# Substitutions in a nanobody against a DUF2283 protein

The starting design is a 112-residue nanobody, modelled with its three binding loops (CDRs) and some framework against the strands and neighbouring loops of a DUF2283 domain-containing protein from Alphaproteobacteria.

Target: MKLSYDPKANVAYIRLRERRGDVETLEITADFFVDIDETGAVCGIELLNANEQLVAGDDGRLVFVNQMNGESGELRVA

Starting design: EVQLVESGGGLVQAGGSLRLSCVASGITSKVYFGAWYRQPPGNERDWVATIAGDRIKYADSVKGRFTVSRDNAKNTLYLQMNSLEPEDTATYYCWDGGNFIWGQGTLVTVSS

Numbering is sequential along each chain, not by an antibody scheme. In CDR1, Y32 and F33 meet target Y13, while the backbone hydrogen-bonds to target R19. CDR2 lies over target V11 and L48 and pairs R55 with target E27. In CDR3, F100 covers target K2, L3, S4, Y13 and R15. Framework Y37 and W47 reach target D6 and A9.

All structures and binding effects here are computed, not measured. Each trial is compared with the working design, the best so far.

## Trial 1: K30→V

How does K30→V in CDR1 affect the favourability of binding? It is predicted to fall sharply, and the substitution is dropped.

K30 hydrogen-bonds to target R19 through its backbone, whereas the variant cannot be placed reliably. Valine has the same backbone atoms, so that bond hardly explains the result. Its branched side chain may disturb the loop's shape.

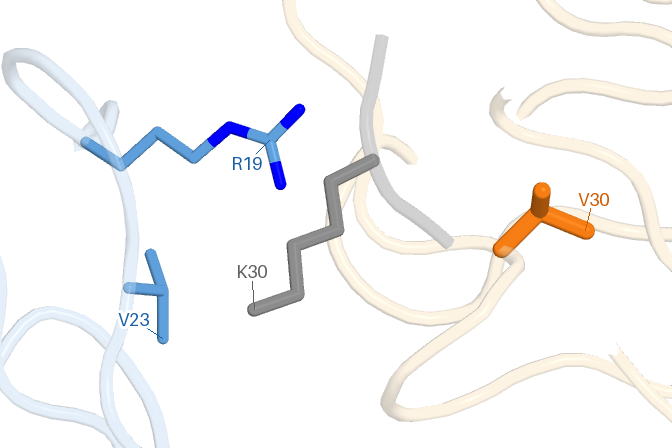
K30→V laid onto the earlier pose near target R19 and V23, with the old side chain gray, the new one orange and target residues blue. These views use one predicted model apiece and draw its polar contacts as dashes; some don't hold up in repeat predictions, and the text doesn't count them.

## Trial 2: W95→N

Imagine a binder that differs only by W95→N, at the base of CDR3. How would its affinity compare? It is predicted to be far lower, so W95 stays.

The tryptophan only grazes target S4, yet with asparagine no dependable pose emerges. The large ring may support the binder's own loops, a role that target contacts would not reveal.

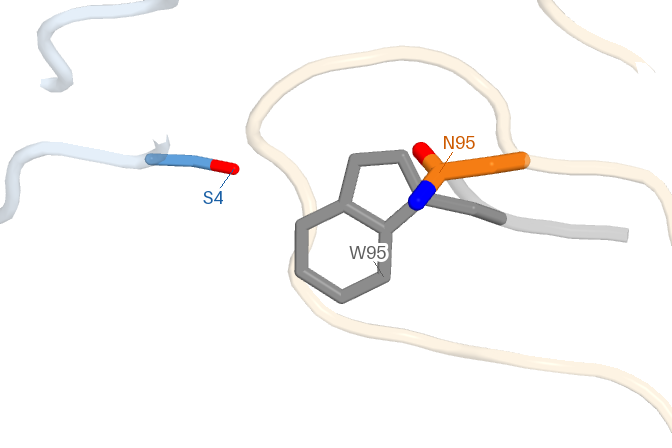
W95→N beside target S4.

## Trial 3: Y32→R, F33→W, T50→V, G53→R

After Y32→R and F33→W in CDR1, with T50→V and G53→R in CDR2, how well does the binder bind? About as well as before, by prediction, and none is kept.

R32 trades tyrosine's hydrogen bond to target Y13 for one to T25 and a salt bridge with D35. W33 shifts from target Y13 and E46 to S4, D6 and V11, and V50 moves from target V11 to A9. R53 replaces a backbone bond to target E46 with a salt bridge. Meanwhile, binder R55 exchanges target E27 for D31. Gains and losses may cancel.

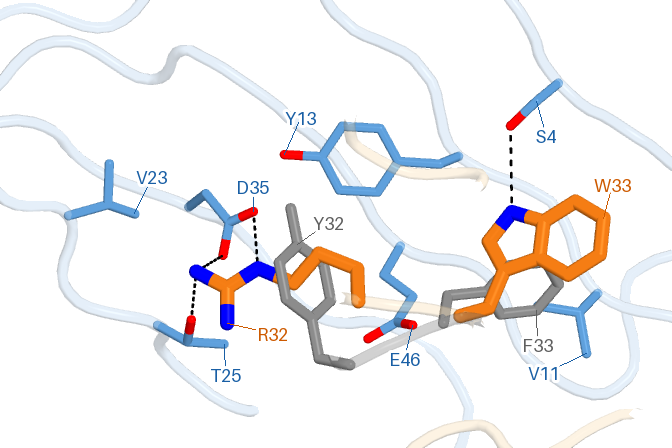
Y32→R and F33→W, with the old binder laid onto the new pose, among target S4, V11, Y13, V23, T25, D35 and E46.

## Trial 4: S29→G, R55→Y

What do S29→G in CDR1 and R55→Y in CDR2 do to the favourability of binding? It goes down in the prediction, and both are discarded.

G29 gains a backbone hydrogen bond to target R19, which serine scarcely reaches. Y55 rests on target V11 and L48 but lacks arginine's salt bridge to E27 and hydrogen bond to the A30 backbone. Binder G53 also loses its bond to target E46. These polar losses may matter, though neither substitution is tested alone.

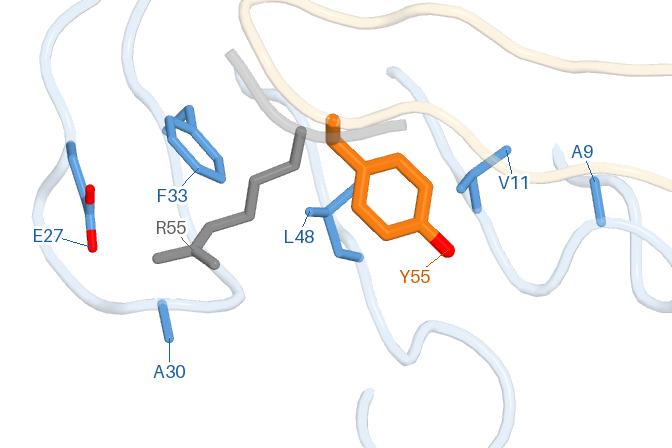
R55→Y among target A9, V11, E27, A30, F33 and L48.

## Trial 5: S29→N, G53→S, R55→I, F100→L

Suppose the binder carries S29→N, G53→S, R55→I and F100→L, spanning all three loops. How would its affinity compare? Predicted affinity is lower, so the starting design stands.

N29 gains a hydrogen bond to target R19, while S53 touches target F33 but loses the bond to E46. I55 keeps arginine's contact with target F33 and L48 without its polar links. L100 retains only target K2 and R15, suggesting that leucine covers this patch less well than a flat ring. The cause may be shared.

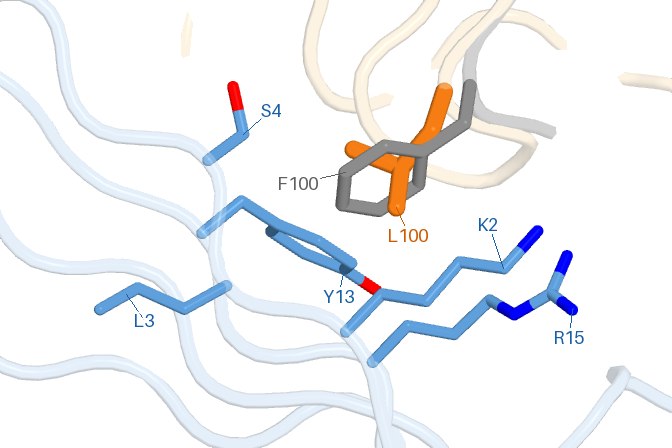
F100→L beside target K2, L3, S4, Y13 and R15.

## Trial 6: Y32→T

With Y32→T in CDR1, how well does the binder bind? Better than before, the prediction says, and this becomes the working design.

Tyrosine hydrogen-bonds to target Y13 and leans on R19, V23 and D35. Threonine keeps the V23 contact and hydrogen-bonds to R19 and D35. A short side chain with a hydroxyl and a methyl seems to suit this mixed patch. It may also let the binder settle closer, since binder F33 now reaches target V11 and binder A52 reaches target F33.

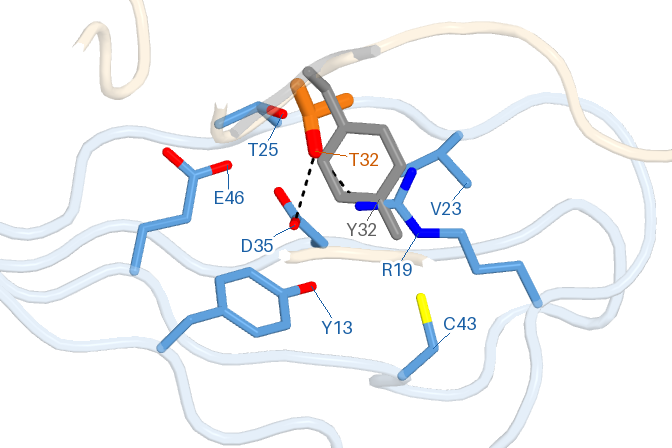
Y32→T among target Y13, R19, V23, T25, D35, C43 and E46.

## Trial 7: G53→L, G98→P

How is the favourability of binding affected by G53→L in CDR2 and G98→P in CDR3? It is predicted to decline, and the pair is set aside.

L53 exchanges glycine's backbone bond to target E46 for contact with T25 and F33. P98 sits against target Y13, which glycine only brushes. However, binder K30 and T32 lose their hydrogen bonds to target R19, so the cost may lie in CDR1.

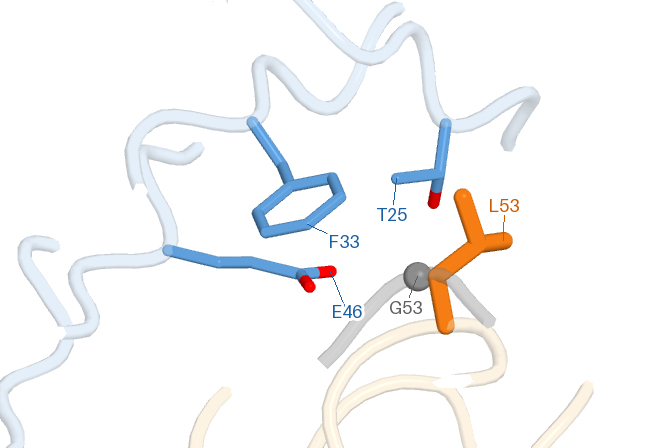
G53→L beside target T25, F33 and E46.

## Trial 8: G97→V

Imagine only G97→V, in CDR3. How would affinity compare? It is computed to be far lower, and glycine stays.

Valine presses against target Y13, which glycine hardly meets, while binder K30 and T32 let go of target R19. Position 97 may need glycine's small size or backbone freedom for the loops to seat properly.

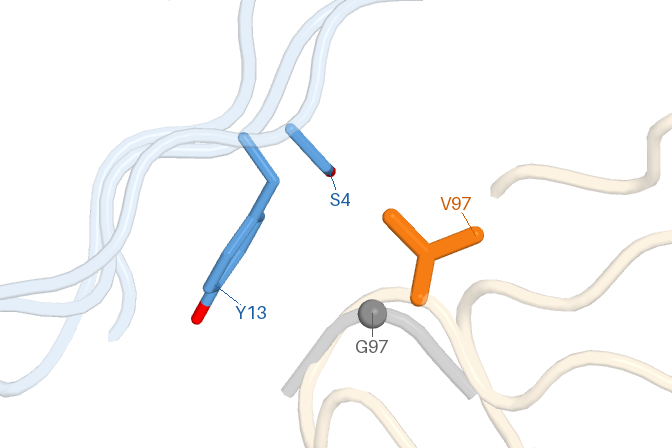
G97→V near target S4 and Y13.

## Trial 9: G98→P, N99→D

After G98→P and N99→D in CDR3, how well does the binder bind? It is expected to bind better, and both join the working design.

Proline turns a faint contact with target Y13 into a close one, and binder W95 reaches that ring too. D99 forms a salt bridge with target R19, which asparagine only skims. Binder K30 and T32 again release R19, and T32 loses its bond to target D35. The new charge pair plausibly compensates, though D99 is not tested alone.

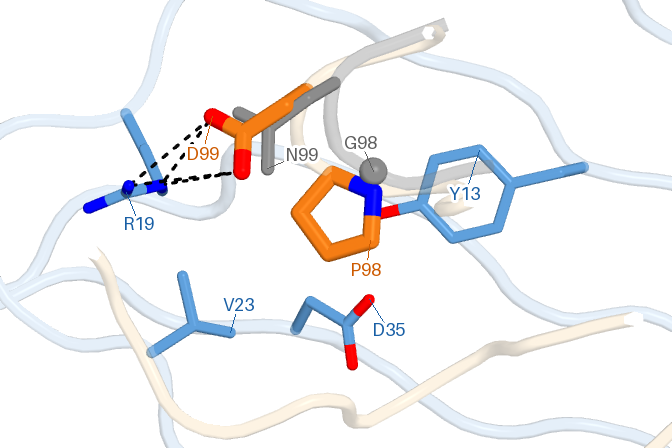
G98→P and N99→D with target Y13, R19, V23 and D35.

## Trial 10: F33→L

How does the binder's F33→L, in CDR1, change the favourability of binding? The predicted effect is a decrease, so phenylalanine stays.

Leucine touches the same target residues, Y13 and E46, but binder G53 loses its backbone bond to E46. The aromatic ring probably fills this space better: having the same neighbours need not mean fitting equally well.

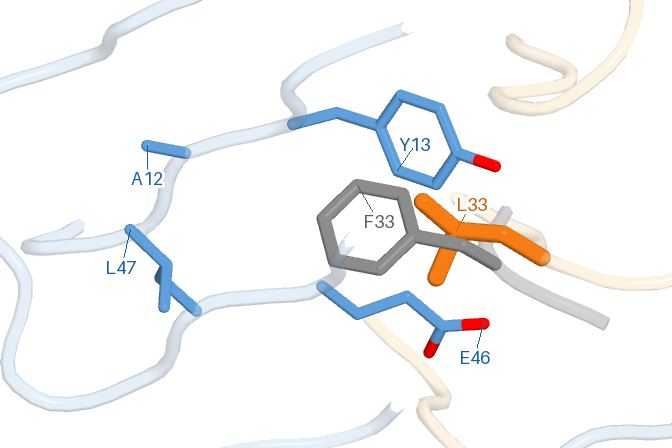
Binder F33→L beside target A12, Y13, E46 and L47.

## Trial 11: S29→L, K30→R, G53→D, R55→S

Picture S29→L and K30→R in CDR1, with G53→D and R55→S in CDR2. How would affinity compare? It is modelled as roughly unchanged, and none is adopted.

Positions 29 and 30 remain at the fringe. D53 keeps the backbone bond to target E46 and adds contact with T25 and F33, but brings its negative charge near E27. S55 gives up nearly all of arginine's contacts, while binder T32 regains target D35. R55 thus appears dispensable in this combination, though the contacts do not fully explain why.

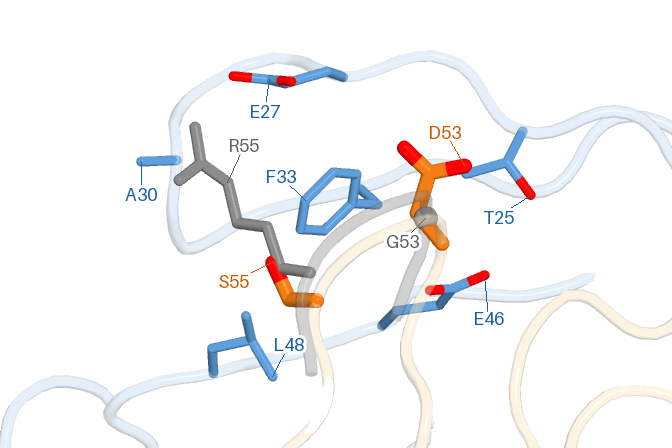
G53→D and R55→S among target T25, E27, A30, F33, E46 and L48.

## Trial 12: F33→L, G34→M, G53→A, D99→N

Given F33→L and G34→M in CDR1, G53→A in CDR2 and D99→N in CDR3, how well does the binder bind? Far less well, by prediction, and all are rejected.

L33 adds contact with target V11 and a backbone bond to E46, while A53 loses its bond to E46 and touches target F33. N99 gives up the salt bridge with target R19. Position 34 has no lasting target contact either way, so methionine may act within the binder. F33→L is unfavourable alone, and the lost charge pair may add to the cost.

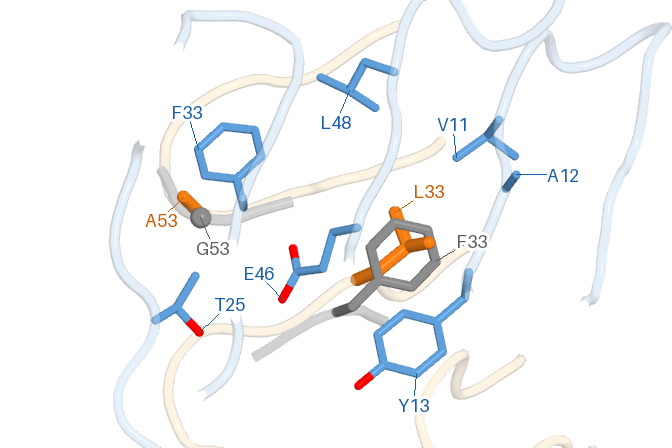
Binder F33→L and G53→A among target V11, A12, Y13, T25, F33, E46 and L48.

## Trial 13: G53→L

What does G53→L alone do to the favourability of binding? It is predicted to stay about level, and the working design is unchanged.

This CDR2 leucine again swaps the backbone bond to target E46 for contact with T25 and F33. The added nonpolar contact seems roughly to repay the lost bond.

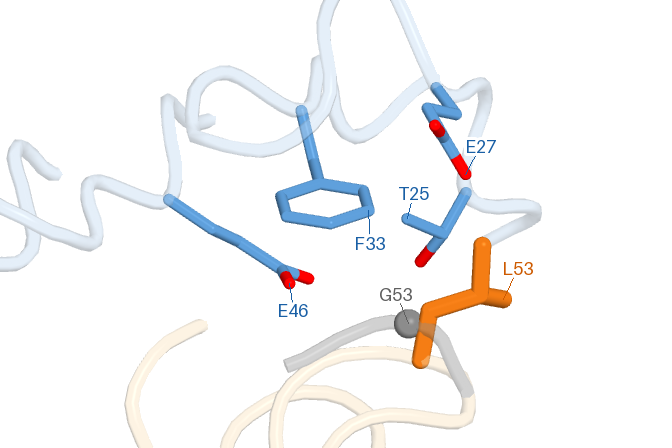
G53→L near target T25, E27, F33 and E46.

## Trial 14: G53→L, G97→P

Suppose G53→L comes with G97→P in CDR3. How would affinity compare? Predicted affinity drops, and the pair is not kept.

L53 makes the same exchange as before. P97 moves against target Y13, while binder W95 loses target S4 and binder T32 loses target V23. Because leucine alone is neutral, proline is the likelier cause.

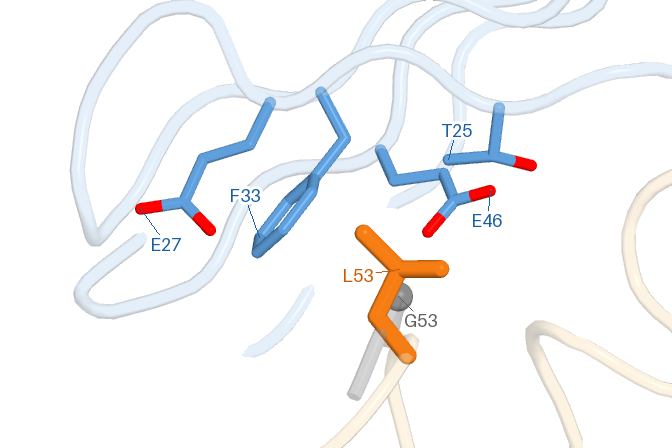
G53→L with target T25, E27, F33 and E46.

## Trial 15: T50→W, G97→P

After T50→W in CDR2 and G97→P in CDR3, how well does the binder bind? Less well, the prediction suggests, so neither is carried forward.

W50 lies on target V11 as threonine does, and P97 again meets target Y13. Binder F33, however, loses target Y13 and E46. Either substitution could be displacing it.

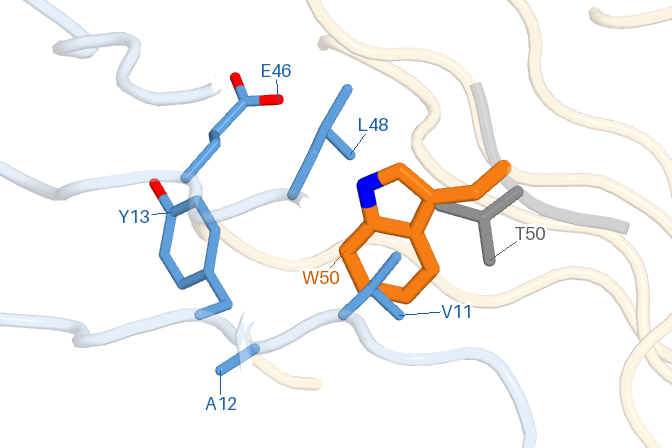
T50→W among target V11, A12, Y13, E46 and L48.

## Trial 16: G97→P

How is the favourability of binding affected by G97→P alone? It is computed to go down, so glycine remains.

Proline gains contact with target Y13 while binder W95 loses it. Like valine, it may crowd or constrain this part of CDR3. It could account for the previous two outcomes without implicating L53 or W50.

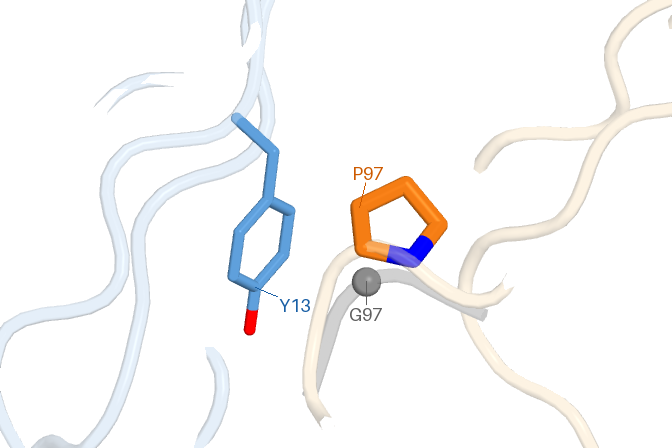
G97→P beside target Y13.

## Trial 17: V31→T, T50→W, G53→L, K57→N

Imagine V31→T in CDR1, with T50→W, G53→L and K57→N in CDR2. How would affinity compare? It is predicted to be higher, and all four enter the working design.

Position 31 has no persistent target contact before or after. W50 keeps target V11, adds L48 and hydrogen-bonds to the A9 backbone, taking over contacts that binder K57 makes and N57 largely gives up. L53 trades the bond to target E46 for contact with T25, E27 and F33. The shorter N57 may make room for tryptophan, but no substitution can be credited individually.

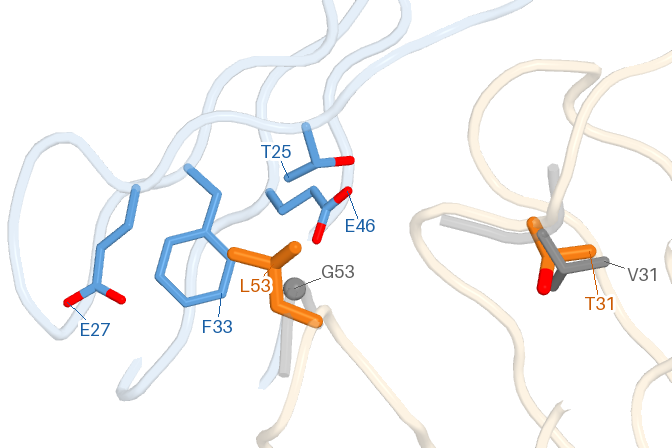
G53→L and V31→T with target T25, E27, F33 and E46.

## The resulting design

Trial 17 gives the best design overall, predicted to bind far better than the start and with a confidently modelled interface. It carries V31→T, Y32→T, T50→W, G53→L, K57→N, G98→P and N99→D.

Final design: EVQLVESGGGLVQAGGSLRLSCVASGITSKTTFGAWYRQPPGNERDWVAWIALDRINYADSVKGRFTVSRDNAKNTLYLQMNSLEPEDTATYYCWDGPDFIWGQGTLVTVSS

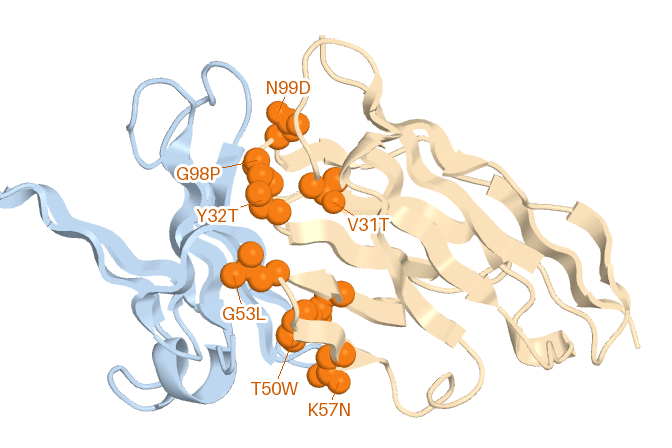
The whole final complex, with the target pale blue, the binder pale orange and side chains that differ from the start as orange spheres.

## What this target wants from a binder

The predictions favour surrounding target Y13 with rings: binder F33, W95, P98 and F100, the last also covering target K2, L3, S4 and R15. Beside target V23 and D35, they prefer small, polar threonine to tyrosine at binder position 32. Target R19 is well matched by acidic D99, introduced together with P98.

In CDR2, the favoured combination puts W50 over target V11 and L48, with a short N57 nearby, and L53 against target T25 and F33. Position 53 appears fairly tolerant. Binder R55 pairs with target E27, though one combination does without it. In the framework, Y37 hydrogen-bonds to target D6, while D46 and W47 meet target K8.

The predictions argue against valine at binder position 30, leucine at 33, asparagine at 95, and valine or proline in place of G97. A residue that scarcely touches the target can still matter, and an added contact can come with weaker predicted binding.